The target was an HdeA/HdeB family protein from Undibacterium.

Target sequence: MKYMIMAGALLLSSSISSATGVYTVGAGKLTCEDFIRSKSNQAESFQISQWVAGFITSFNFYSTGKPATPETAEAMHKSLEVYCTKNPKEMIVYAAAVLVKQYRSEQ

Starting minibinder sequence: QKEYKLSEADKAKFDAFMEKFEKDGMSEEAEELLRSIGFSDEEIEHFRRKAEKLPPGSPQRLGLAQAAVLVKLS

Predicted complex (target, then binder):
């Protein structure tokens, strides 16, 4: 069964996996290595970074405090690249959460 | 500048909450997991109000829960 992912502009369909106990949908299950490797395919890498933008949007809808506000989509993509180069085994969903925290702490 | 990173223990707390929340919604166990993650009673009620505006089992509700919890843990 496919689920619609977060309300942002995410294009990914999801499936529920019961095998590992980790519940994350869509491109968030990919690793930072997958993102870095995807740089040779611009459409794939932007699909992953768009998933991250959707994560940020969902957080901003939840939060009553300062929103997480990257200056541009390109700046966010670069921040993800920098983080993922340093943390290749990390899942994208965790990288997204770290970026939210970083953007909120920058003001 | 500090580099934020979630510990494996925090990832386990996230997984436990998401499994319970997806299956049972805001049960007593789900609330206890949010407290163990560090949510105050006010934050739990805020989360409940935001989540209840979204259909049960929807990707939007799960996405909101995922974002709220992981950022809290970051």
């Amino acid at each position: 069964m496919k689920y619609m992912i977060m309300a942002g502009a995410l294009l990914l369909s999801s499936s529920i996996s019961s095998a590992t106990g980790v519940y994350t949908v869509g491109a968030g299950k990919l690793t930072c290595e997958d993102f870095i490797r995807s740089k040779s395919n611009q459409a794939e890498s932007f699909q992953i970074s768009q998933w991250v933008a959707g994560f940020i949007t969902s957080f901003n809808f939840y939060s009553t405090g300062k929103p997480a506000t990257p200056e541009t989509a390109e700046a966010m993509h670069k921040s993800l690249e920098v983080y993922c180069t340093k943390n290749p085994k990390e899942m994208i969903v965790y990288a997204a959460a770290v970026l939210v925290k970083q953007y909120r702490s920058e003001q | 500048q500090k580099e934020y990173k979630l510990s494996e223990a925090d990832k386990a707390k996230f997984d436990a909450f998401m499994e319970k929340f997806e299956k049972d919604g805001m049960s007593e166990e789900a609330e206890e997991l949010l407290r163990s993650i560090g949510f105050s009673d006010e934050e739990i009620e805020h989360f409940r109000r935001k989540a209840e505006k979204l259909p049960p089992g929807s990707p939007q509700r799960l996405g909101l829960a995922q974002a709220a919890v992981l950022v809290k843990l970051s």

Every structure and outcome here was computed, so stronger or weaker binding is a prediction that no experiment has checked.

## Mutant 1: positions 63, 67 and 70

We begin with edits to the binder's fourth helix: glycine 63 to tyrosine, alanine 67 to leucine and leucine 70 to methionine. The modelled interaction became far weaker than in the parent, meaning the best design so far, here the starting one.

Ala67 had nestled against target Phe55, Ser58 and Phe59, Leu70 had rested on target Phe55 and Tyr94, and Gly63 had grazed target Ser58. Larger side chains may have crowded this surface, but the mutant could not be placed reliably, so its contacts were unknown.

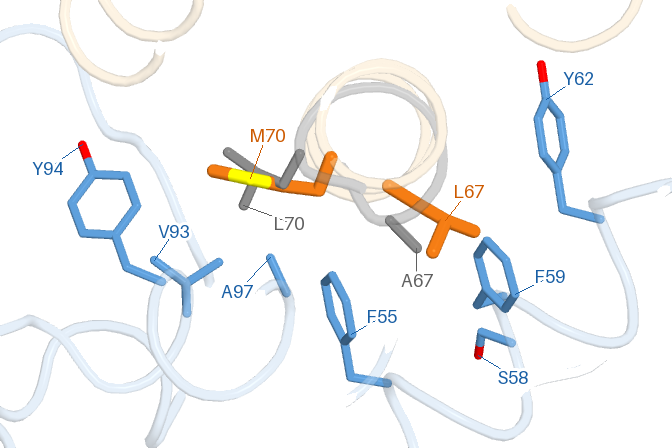
Alanine 67 to leucine and leucine 70 to methionine near target Phe55, Phe59 and Tyr94, with old side chains gray, new ones orange and target residues blue. These views use one predicted model apiece and draw its polar contacts as dashes; the text goes by what most predictions agree on, which may be fewer bonds.

## Mutant 2: positions 11, 14 and 66

Next came lysine 11 to arginine, phenylalanine 14 to leucine and glutamine 66 to leucine. Again the modelled interaction weakened sharply.

In the parent, Lys11 had formed a salt bridge with target Glu90 and leaned on target Tyr94, Gln66 had met target Val93, and Phe14 had only brushed target Thr24. Arginine preserved the positive charge, yet no dependable arrangement emerged, and no single edit could be blamed.

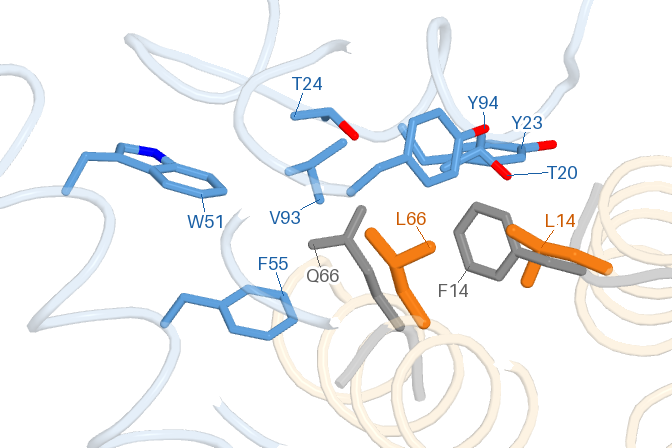
Glutamine 66 to leucine and phenylalanine 14 to leucine, with target Tyr23, Thr24, Phe55 and Val93.

## Mutant 3: position 64

A single edit, leucine 64 to methionine, made the modelled interaction stronger.

Leucine had touched target Tyr62, while methionine reached target Phe61 as well. The binder settled differently, and its Lys50 also came to lie against that phenylalanine. Methionine is flexible and its sulfur sits well beside aromatic rings, which may have improved the fit. This mutant became the parent.

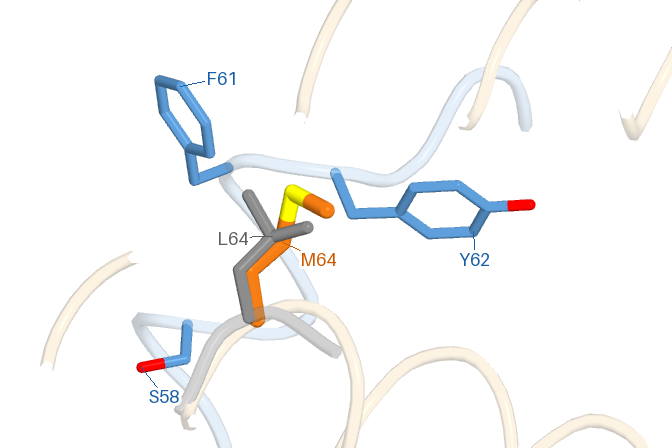
Leucine 64 to methionine beside target Ser58, Phe61 and Tyr62.

## Mutant 4: positions 63, 64 and 66

With glycine 63 to serine, methionine 64 to glutamine and glutamine 66 to phenylalanine, the modelled interaction was much weaker.

The parent's Met64 had covered target Phe61 and Tyr62, and its Gln66 had hydrogen-bonded to target Thr24. A polar amide may have suited those rings poorly, and phenylalanine's side chain could not supply that bond. These remained guesses, since the mutant's placement was uncertain.

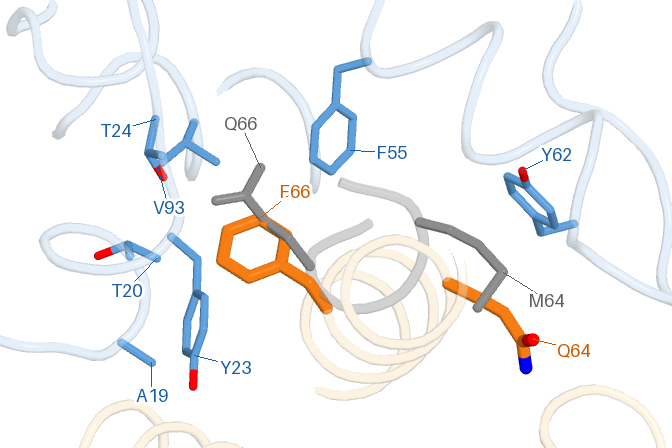
Glutamine 66 to phenylalanine and methionine 64 to glutamine, with target Thr24, Phe55, Tyr62 and Val93.

## Mutant 5: position 46

In the binder's third helix, histidine 46 to tyrosine left the modelled interaction far weaker.

Both residues hydrogen-bonded to the backbone of target Tyr62 and lay against target Tyr62 and Thr64. Binder Glu19 even gained a contact with target Tyr23. The contacts did not explain the loss, a reminder that keeping the same neighbors does not guarantee the same fit.

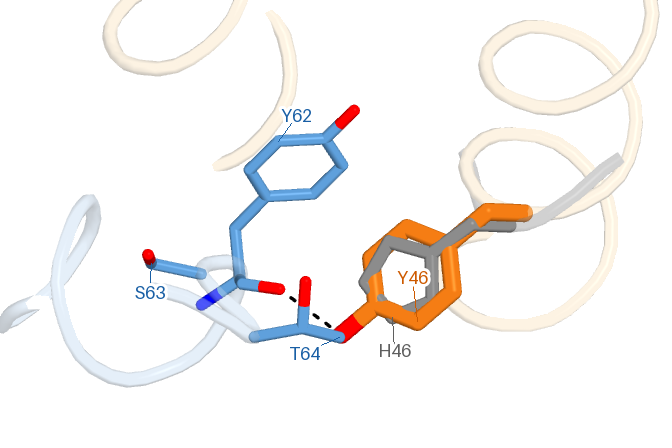
Histidine 46 to tyrosine beside target Tyr62, Ser63 and Thr64.

## Mutant 6: positions 39, 67 and 74

This mutant combined phenylalanine 39 to valine, alanine 67 to leucine and serine 74 to leucine. A large drop in the modelled interaction followed.

Phe39 had only skimmed target Tyr62, and Ser74 had touched target Lys101. As in the earlier mutant with Leu67, no trustworthy complex formed. That cast suspicion on leucine where alanine had fitted against target Phe55 and Phe59, though both times other edits came with it.

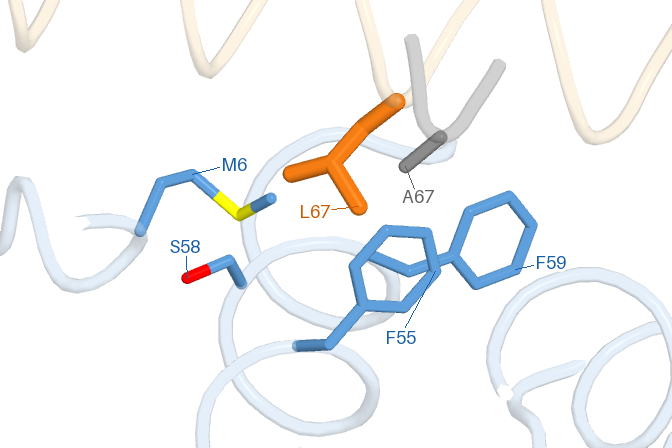
Alanine 67 to leucine among target Phe55, Ser58 and Phe59.

## Mutant 7: positions 14, 46 and 68

Phenylalanine 14 to leucine, histidine 46 to arginine and alanine 68 to isoleucine together weakened the modelled interaction greatly.

Leu14 found target Thr20, and Ile68 kept alanine's contact with target Tyr62. Arg46, however, gave up that tyrosine and bonded to target Thr64 instead. As the binder moved, its Phe47 also left the tyrosine, and its Lys50 lost the hydrogen bond to the backbone of target Phe61. New contacts from the first helix apparently could not compensate.

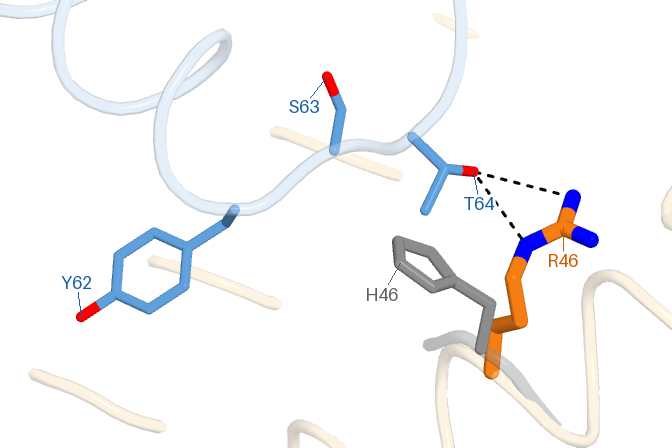
Histidine 46 to arginine near target Tyr62, Ser63 and Thr64.

## Mutant 8: positions 19, 47 and 64

The edits were glutamate 19 to proline, phenylalanine 47 to tryptophan and methionine 64 to glutamate. The modelled interaction fell far below the parent's.

No reliable placement was found, and each edit carried a risk. Proline could have disrupted the first helix, tryptophan added bulk where Phe47 had met target Tyr62, and glutamate put a charge where Met64 had covered target Phe61 and Tyr62.

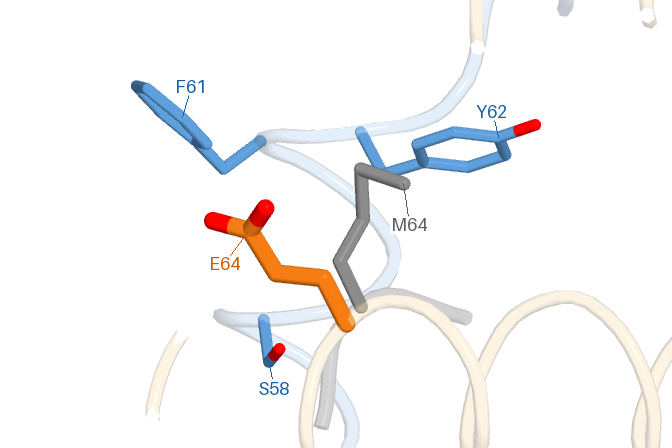
Methionine 64 to glutamate next to target Ser58, Phe61 and Tyr62.

## Mutant 9: positions 19, 50 and 74

After glutamate 19 to glutamine, lysine 50 to tyrosine and serine 74 to tryptophan, the modelled interaction was much weaker.

Gln19 made no lasting contact. Tyr50 stayed against target Phe61 and Tyr62 but lacked lysine's hydrogen bond to the target backbone. Trp74 added a contact with target Val98 and a backbone bond to target Lys101, while binder Tyr4 lost target Lys101 and Gln102. The tryptophan may simply have displaced a useful neighbor.

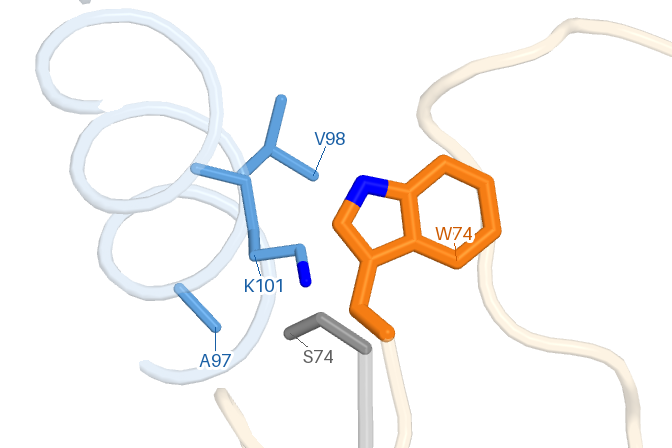
Serine 74 to tryptophan by target Ala97, Val98 and Lys101.

## Mutant 10: position 67

On its own, alanine 67 to phenylalanine gave a weaker modelled interaction.

The ring kept alanine's contacts with target Phe55, Ser58 and Phe59 and added target Tyr62. But the binder shifted, and its Lys50 and Leu54 both let go of target Phe61. Making room for the ring probably cost more than the extra contact returned.

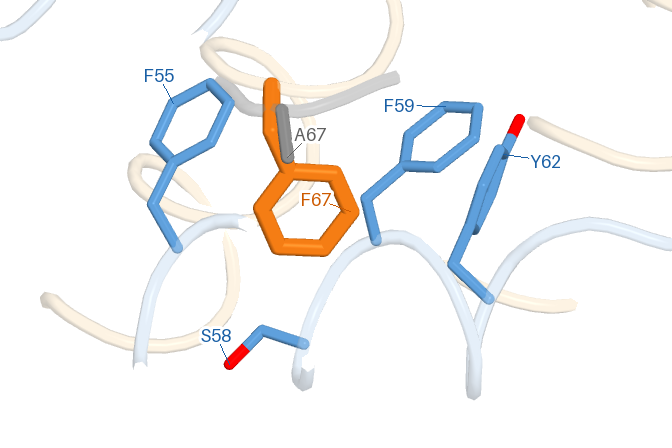
Alanine 67 to phenylalanine among target Phe55, Ser58, Phe59 and Tyr62.

## Mutant 11: positions 3, 54 and 66

Here the edits were glutamate 3 to aspartate, leucine 54 to lysine and glutamine 66 to isoleucine. They weakened the modelled interaction severely.

Position 3 stayed clear of the target. Lys54 abandoned leucine's contact with target Phe61, as did binder Lys50 and Met64. Ile66 lost glutamine's hydrogen bond to target Thr24 and only grazed target Phe55 and Val93. Either the exposed Phe61 ring or the missing bond could have mattered.

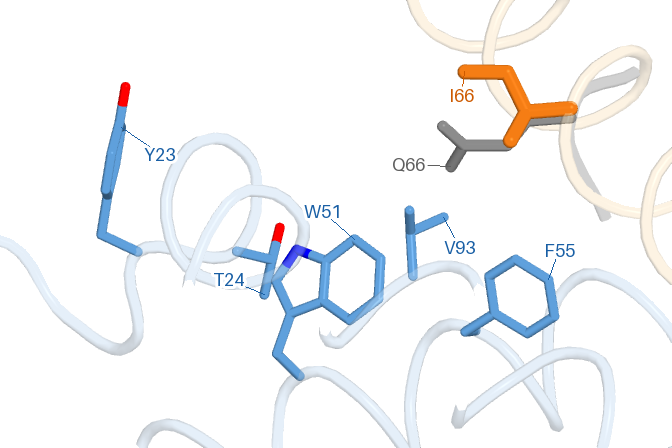
Glutamine 66 to isoleucine near target Thr24, Phe55 and Val93.

## Mutant 12: positions 6, 11 and 71

Leucine 6 to aspartate, lysine 11 to methionine and valine 71 to isoleucine produced a weaker modelled interaction.

Ile71 kept valine's contacts with target Phe59, Ala97 and Val100. Met11 touched target Val22 and Tyr94 but could not form the salt bridge to target Glu90. Asp6 lost leucine's light touch on target Tyr94 and Val98, and binder Tyr4 came away too. The binder's first helix gained contacts around target Tyr23, apparently too little to offset these losses.

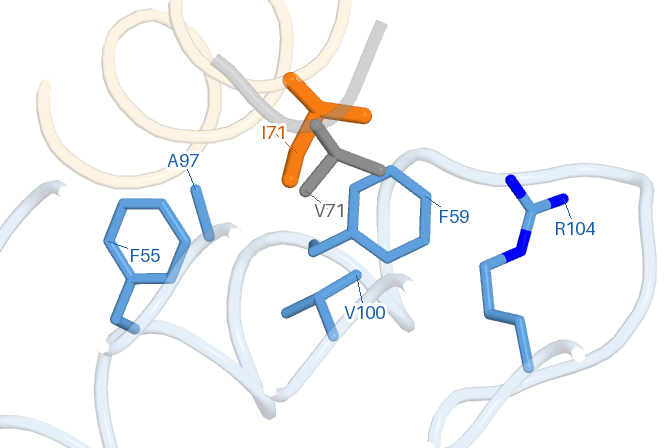
Valine 71 to isoleucine with target Phe55, Phe59, Ala97 and Val100.

## Mutant 13: position 18

With methionine 18 to isoleucine as the only edit, the modelled interaction weakened.

Methionine had lain against target Tyr23, whereas isoleucine made no consistent contact. The binder also moved, separating its Gln66 from target Val93. Both side chains are hydrophobic, so the likely difference was shape: the shorter, branched one could not reach the ring.

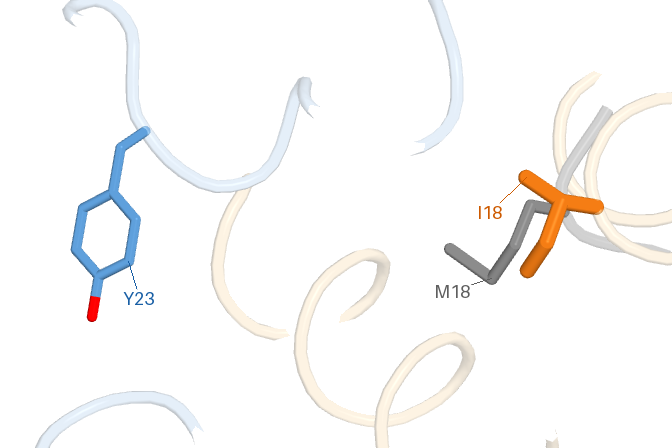
Methionine 18 to isoleucine beside target Tyr23.

## Mutant 14: positions 3, 54 and 68

For glutamate 3 to tryptophan, leucine 54 to glutamine and alanine 68 to phenylalanine, the modelled interaction came out far weaker.

Trp3 found a new patch at target Val82, Tyr83, Leu99 and Gln102, and Phe68 touched target Ser63 as well as Tyr62. But Gln54 left target Phe61, and in the shifted complex binder His46 and Phe47 no longer rested on target Tyr62. Gains at the edge seemingly could not replace the grip on those rings.

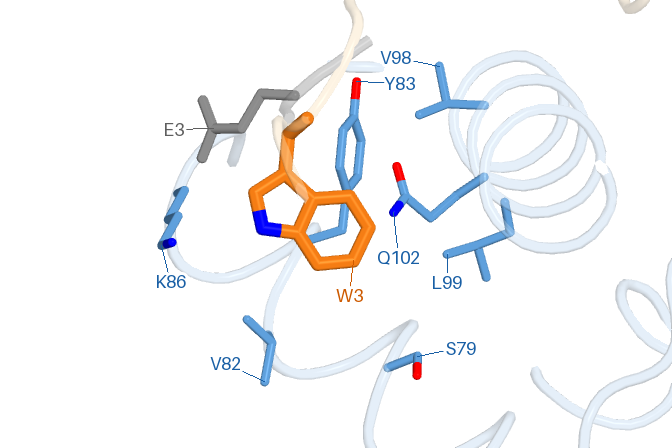
Glutamate 3 to tryptophan near target Val82, Tyr83, Leu99 and Gln102.

## Mutant 15: position 70

Changing leucine 70 to glutamate, and nothing else, made the modelled interaction much weaker.

Leucine had bridged target Phe55 and Tyr94. Glutamate touched target Phe55 and Val93 instead, and as the binder moved, its Lys11 lost the salt bridge to target Glu90. Burying a carboxylate among nonpolar groups strips away its water, which probably accounted for much of the loss.

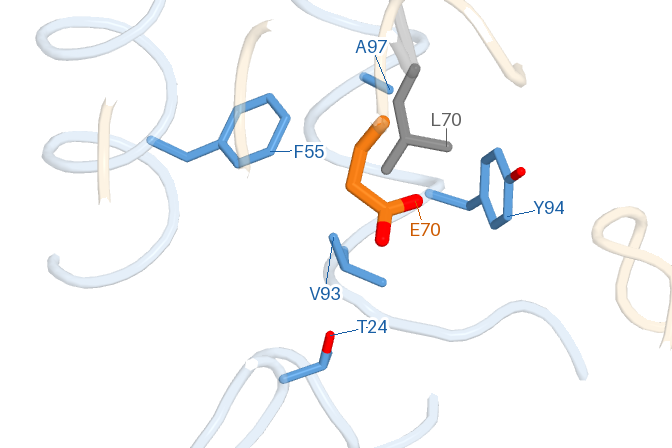
Leucine 70 to glutamate among target Phe55, Val93 and Tyr94.

## Mutant 16: position 67

The edit alanine 67 to glycine brought a steep decline in the modelled interaction.

Without the methyl group, this position scarcely reached target Phe55 and Phe59. Binder Leu70 also lost target Phe55, and binder Leu54 lost target Phe61. Glycine probably left a gap and loosened the helix. Since phenylalanine had also hurt, though less, alanine appeared to be the best fit tried.

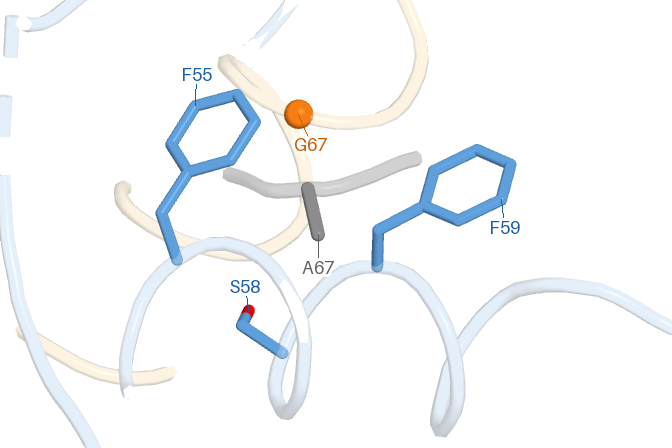
Alanine 67 to glycine facing target Phe55, Ser58 and Phe59.

## Mutant 17: positions 11, 22 and 70

Lysine 11 to glutamine, glutamate 22 to leucine and leucine 70 to arginine left a far weaker modelled interaction.

Glutamine removed the charge that had paired with target Glu90, and leucine replaced a contact partner of target Tyr23. Arginine put a charge at position 70, as glutamate had earlier, and may have been similarly unwelcome. Without a credible placement, the effects could not be separated.

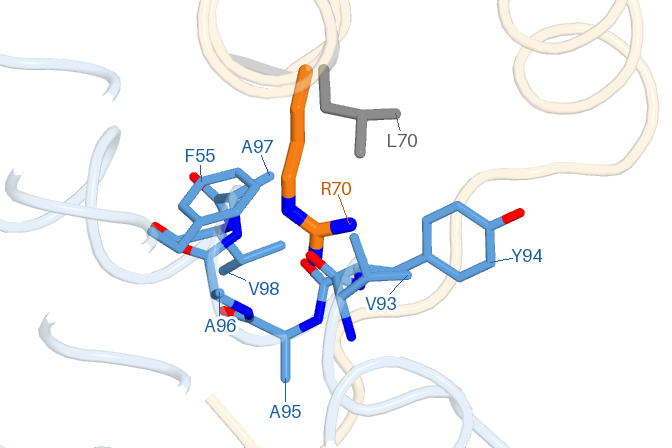
Leucine 70 to arginine, with the mutant laid onto the parent's pose, near target Phe55, Val93 and Tyr94.

## Mutant 18: positions 4, 5 and 64

This mutant carried tyrosine 4 to glutamine, lysine 5 to tyrosine and methionine 64 to leucine. Its modelled interaction was weaker.

Tyr4 had lain along target Val98, Lys101 and Gln102 and hydrogen-bonded to target Ser105, and glutamine kept none of this. Tyr5 added target Asn87 to lysine's contact with target Glu90. Leu64 still touched target Phe61 and Tyr62, so methionine's earlier advantage was probably subtler than reach alone. The missing Tyr4 ring may also have contributed.

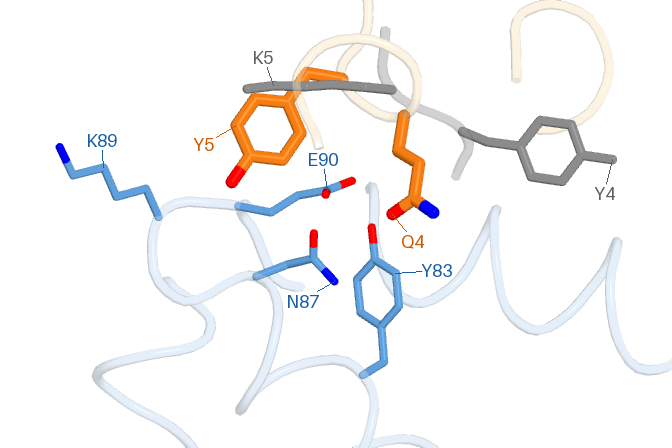
Tyrosine 4 to glutamine and lysine 5 to tyrosine, with the old binder laid onto the new pose, near target Tyr83, Asn87 and Glu90.

## Mutant 19: positions 62, 70 and 72

With leucine 62 to methionine, leucine 70 to isoleucine and lysine 72 to asparagine, the modelled interaction grew stronger.

Binder positions 62 and 72 had no lasting target contact before or after, and Ile70 kept leucine's partners, target Phe55 and Tyr94. The binder resettled, bringing its Val71 onto target Phe55 and its Phe14 onto target Tyr23, while loosening contacts with target Lys101 and Gln102. A better hydrophobic fit was plausible, but no edit could be credited alone. All three were kept.

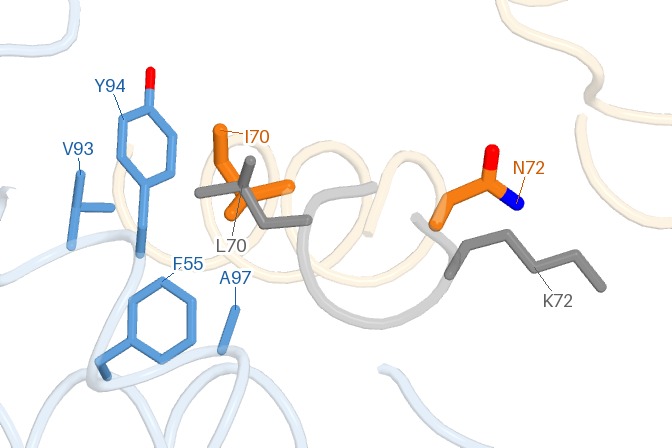
Leucine 70 to isoleucine and lysine 72 to asparagine, with target Phe55, Val93, Tyr94 and Ala97.

## What the target wanted

Mutant 19 was the best design overall, differing from the start by Met62, Met64, Ile70 and Asn72. Its modelled interaction was far stronger than the starting design's, and its interface was predicted with confidence.

Final sequence: QKEYKLSEADKAKFDAFMEKFEKDGMSEEAEELLRSIGFSDEEIEHFRRKAEKLPPGSPQRMGMAQAAVIVNLS

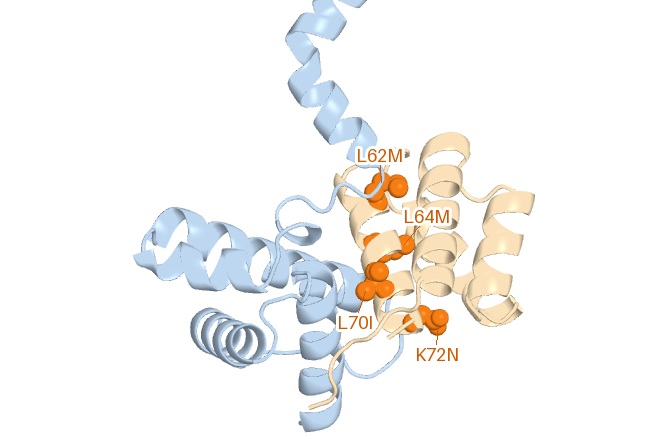
The final complex, with the target pale blue, the binder pale orange and side chains that differ from the start as orange spheres.

The predictions favored a closely fitted, nonpolar face on the binder's fourth helix. That meant a small alanine at 67 against target Phe55, Ser58 and Phe59, an uncharged hydrophobic residue such as isoleucine at 70 against target Phe55 and Tyr94, and Val71 beside target Phe59, Ala97 and Val100.

They also favored enclosing target Phe61 and Tyr62 with the binder's flexible Met64, supported by Phe47, Leu54 and Ala68, while binder His46 and Lys50 hydrogen-bonded to the target backbone. At the edges, the favored design had the long Met18 and aromatic Phe14 on target Tyr23, Tyr4 on target Tyr94 and Val98, and Gln66 on target Val93, though of these only Met18 was tested alone.

The predictions argued against glycine or bulky residues at binder position 67, charge at 70, tyrosine at 46 and isoleucine at 18. Less certainly, they disfavored polar replacements at 54 and 64, and large rings that gained new contacts while established ones came apart.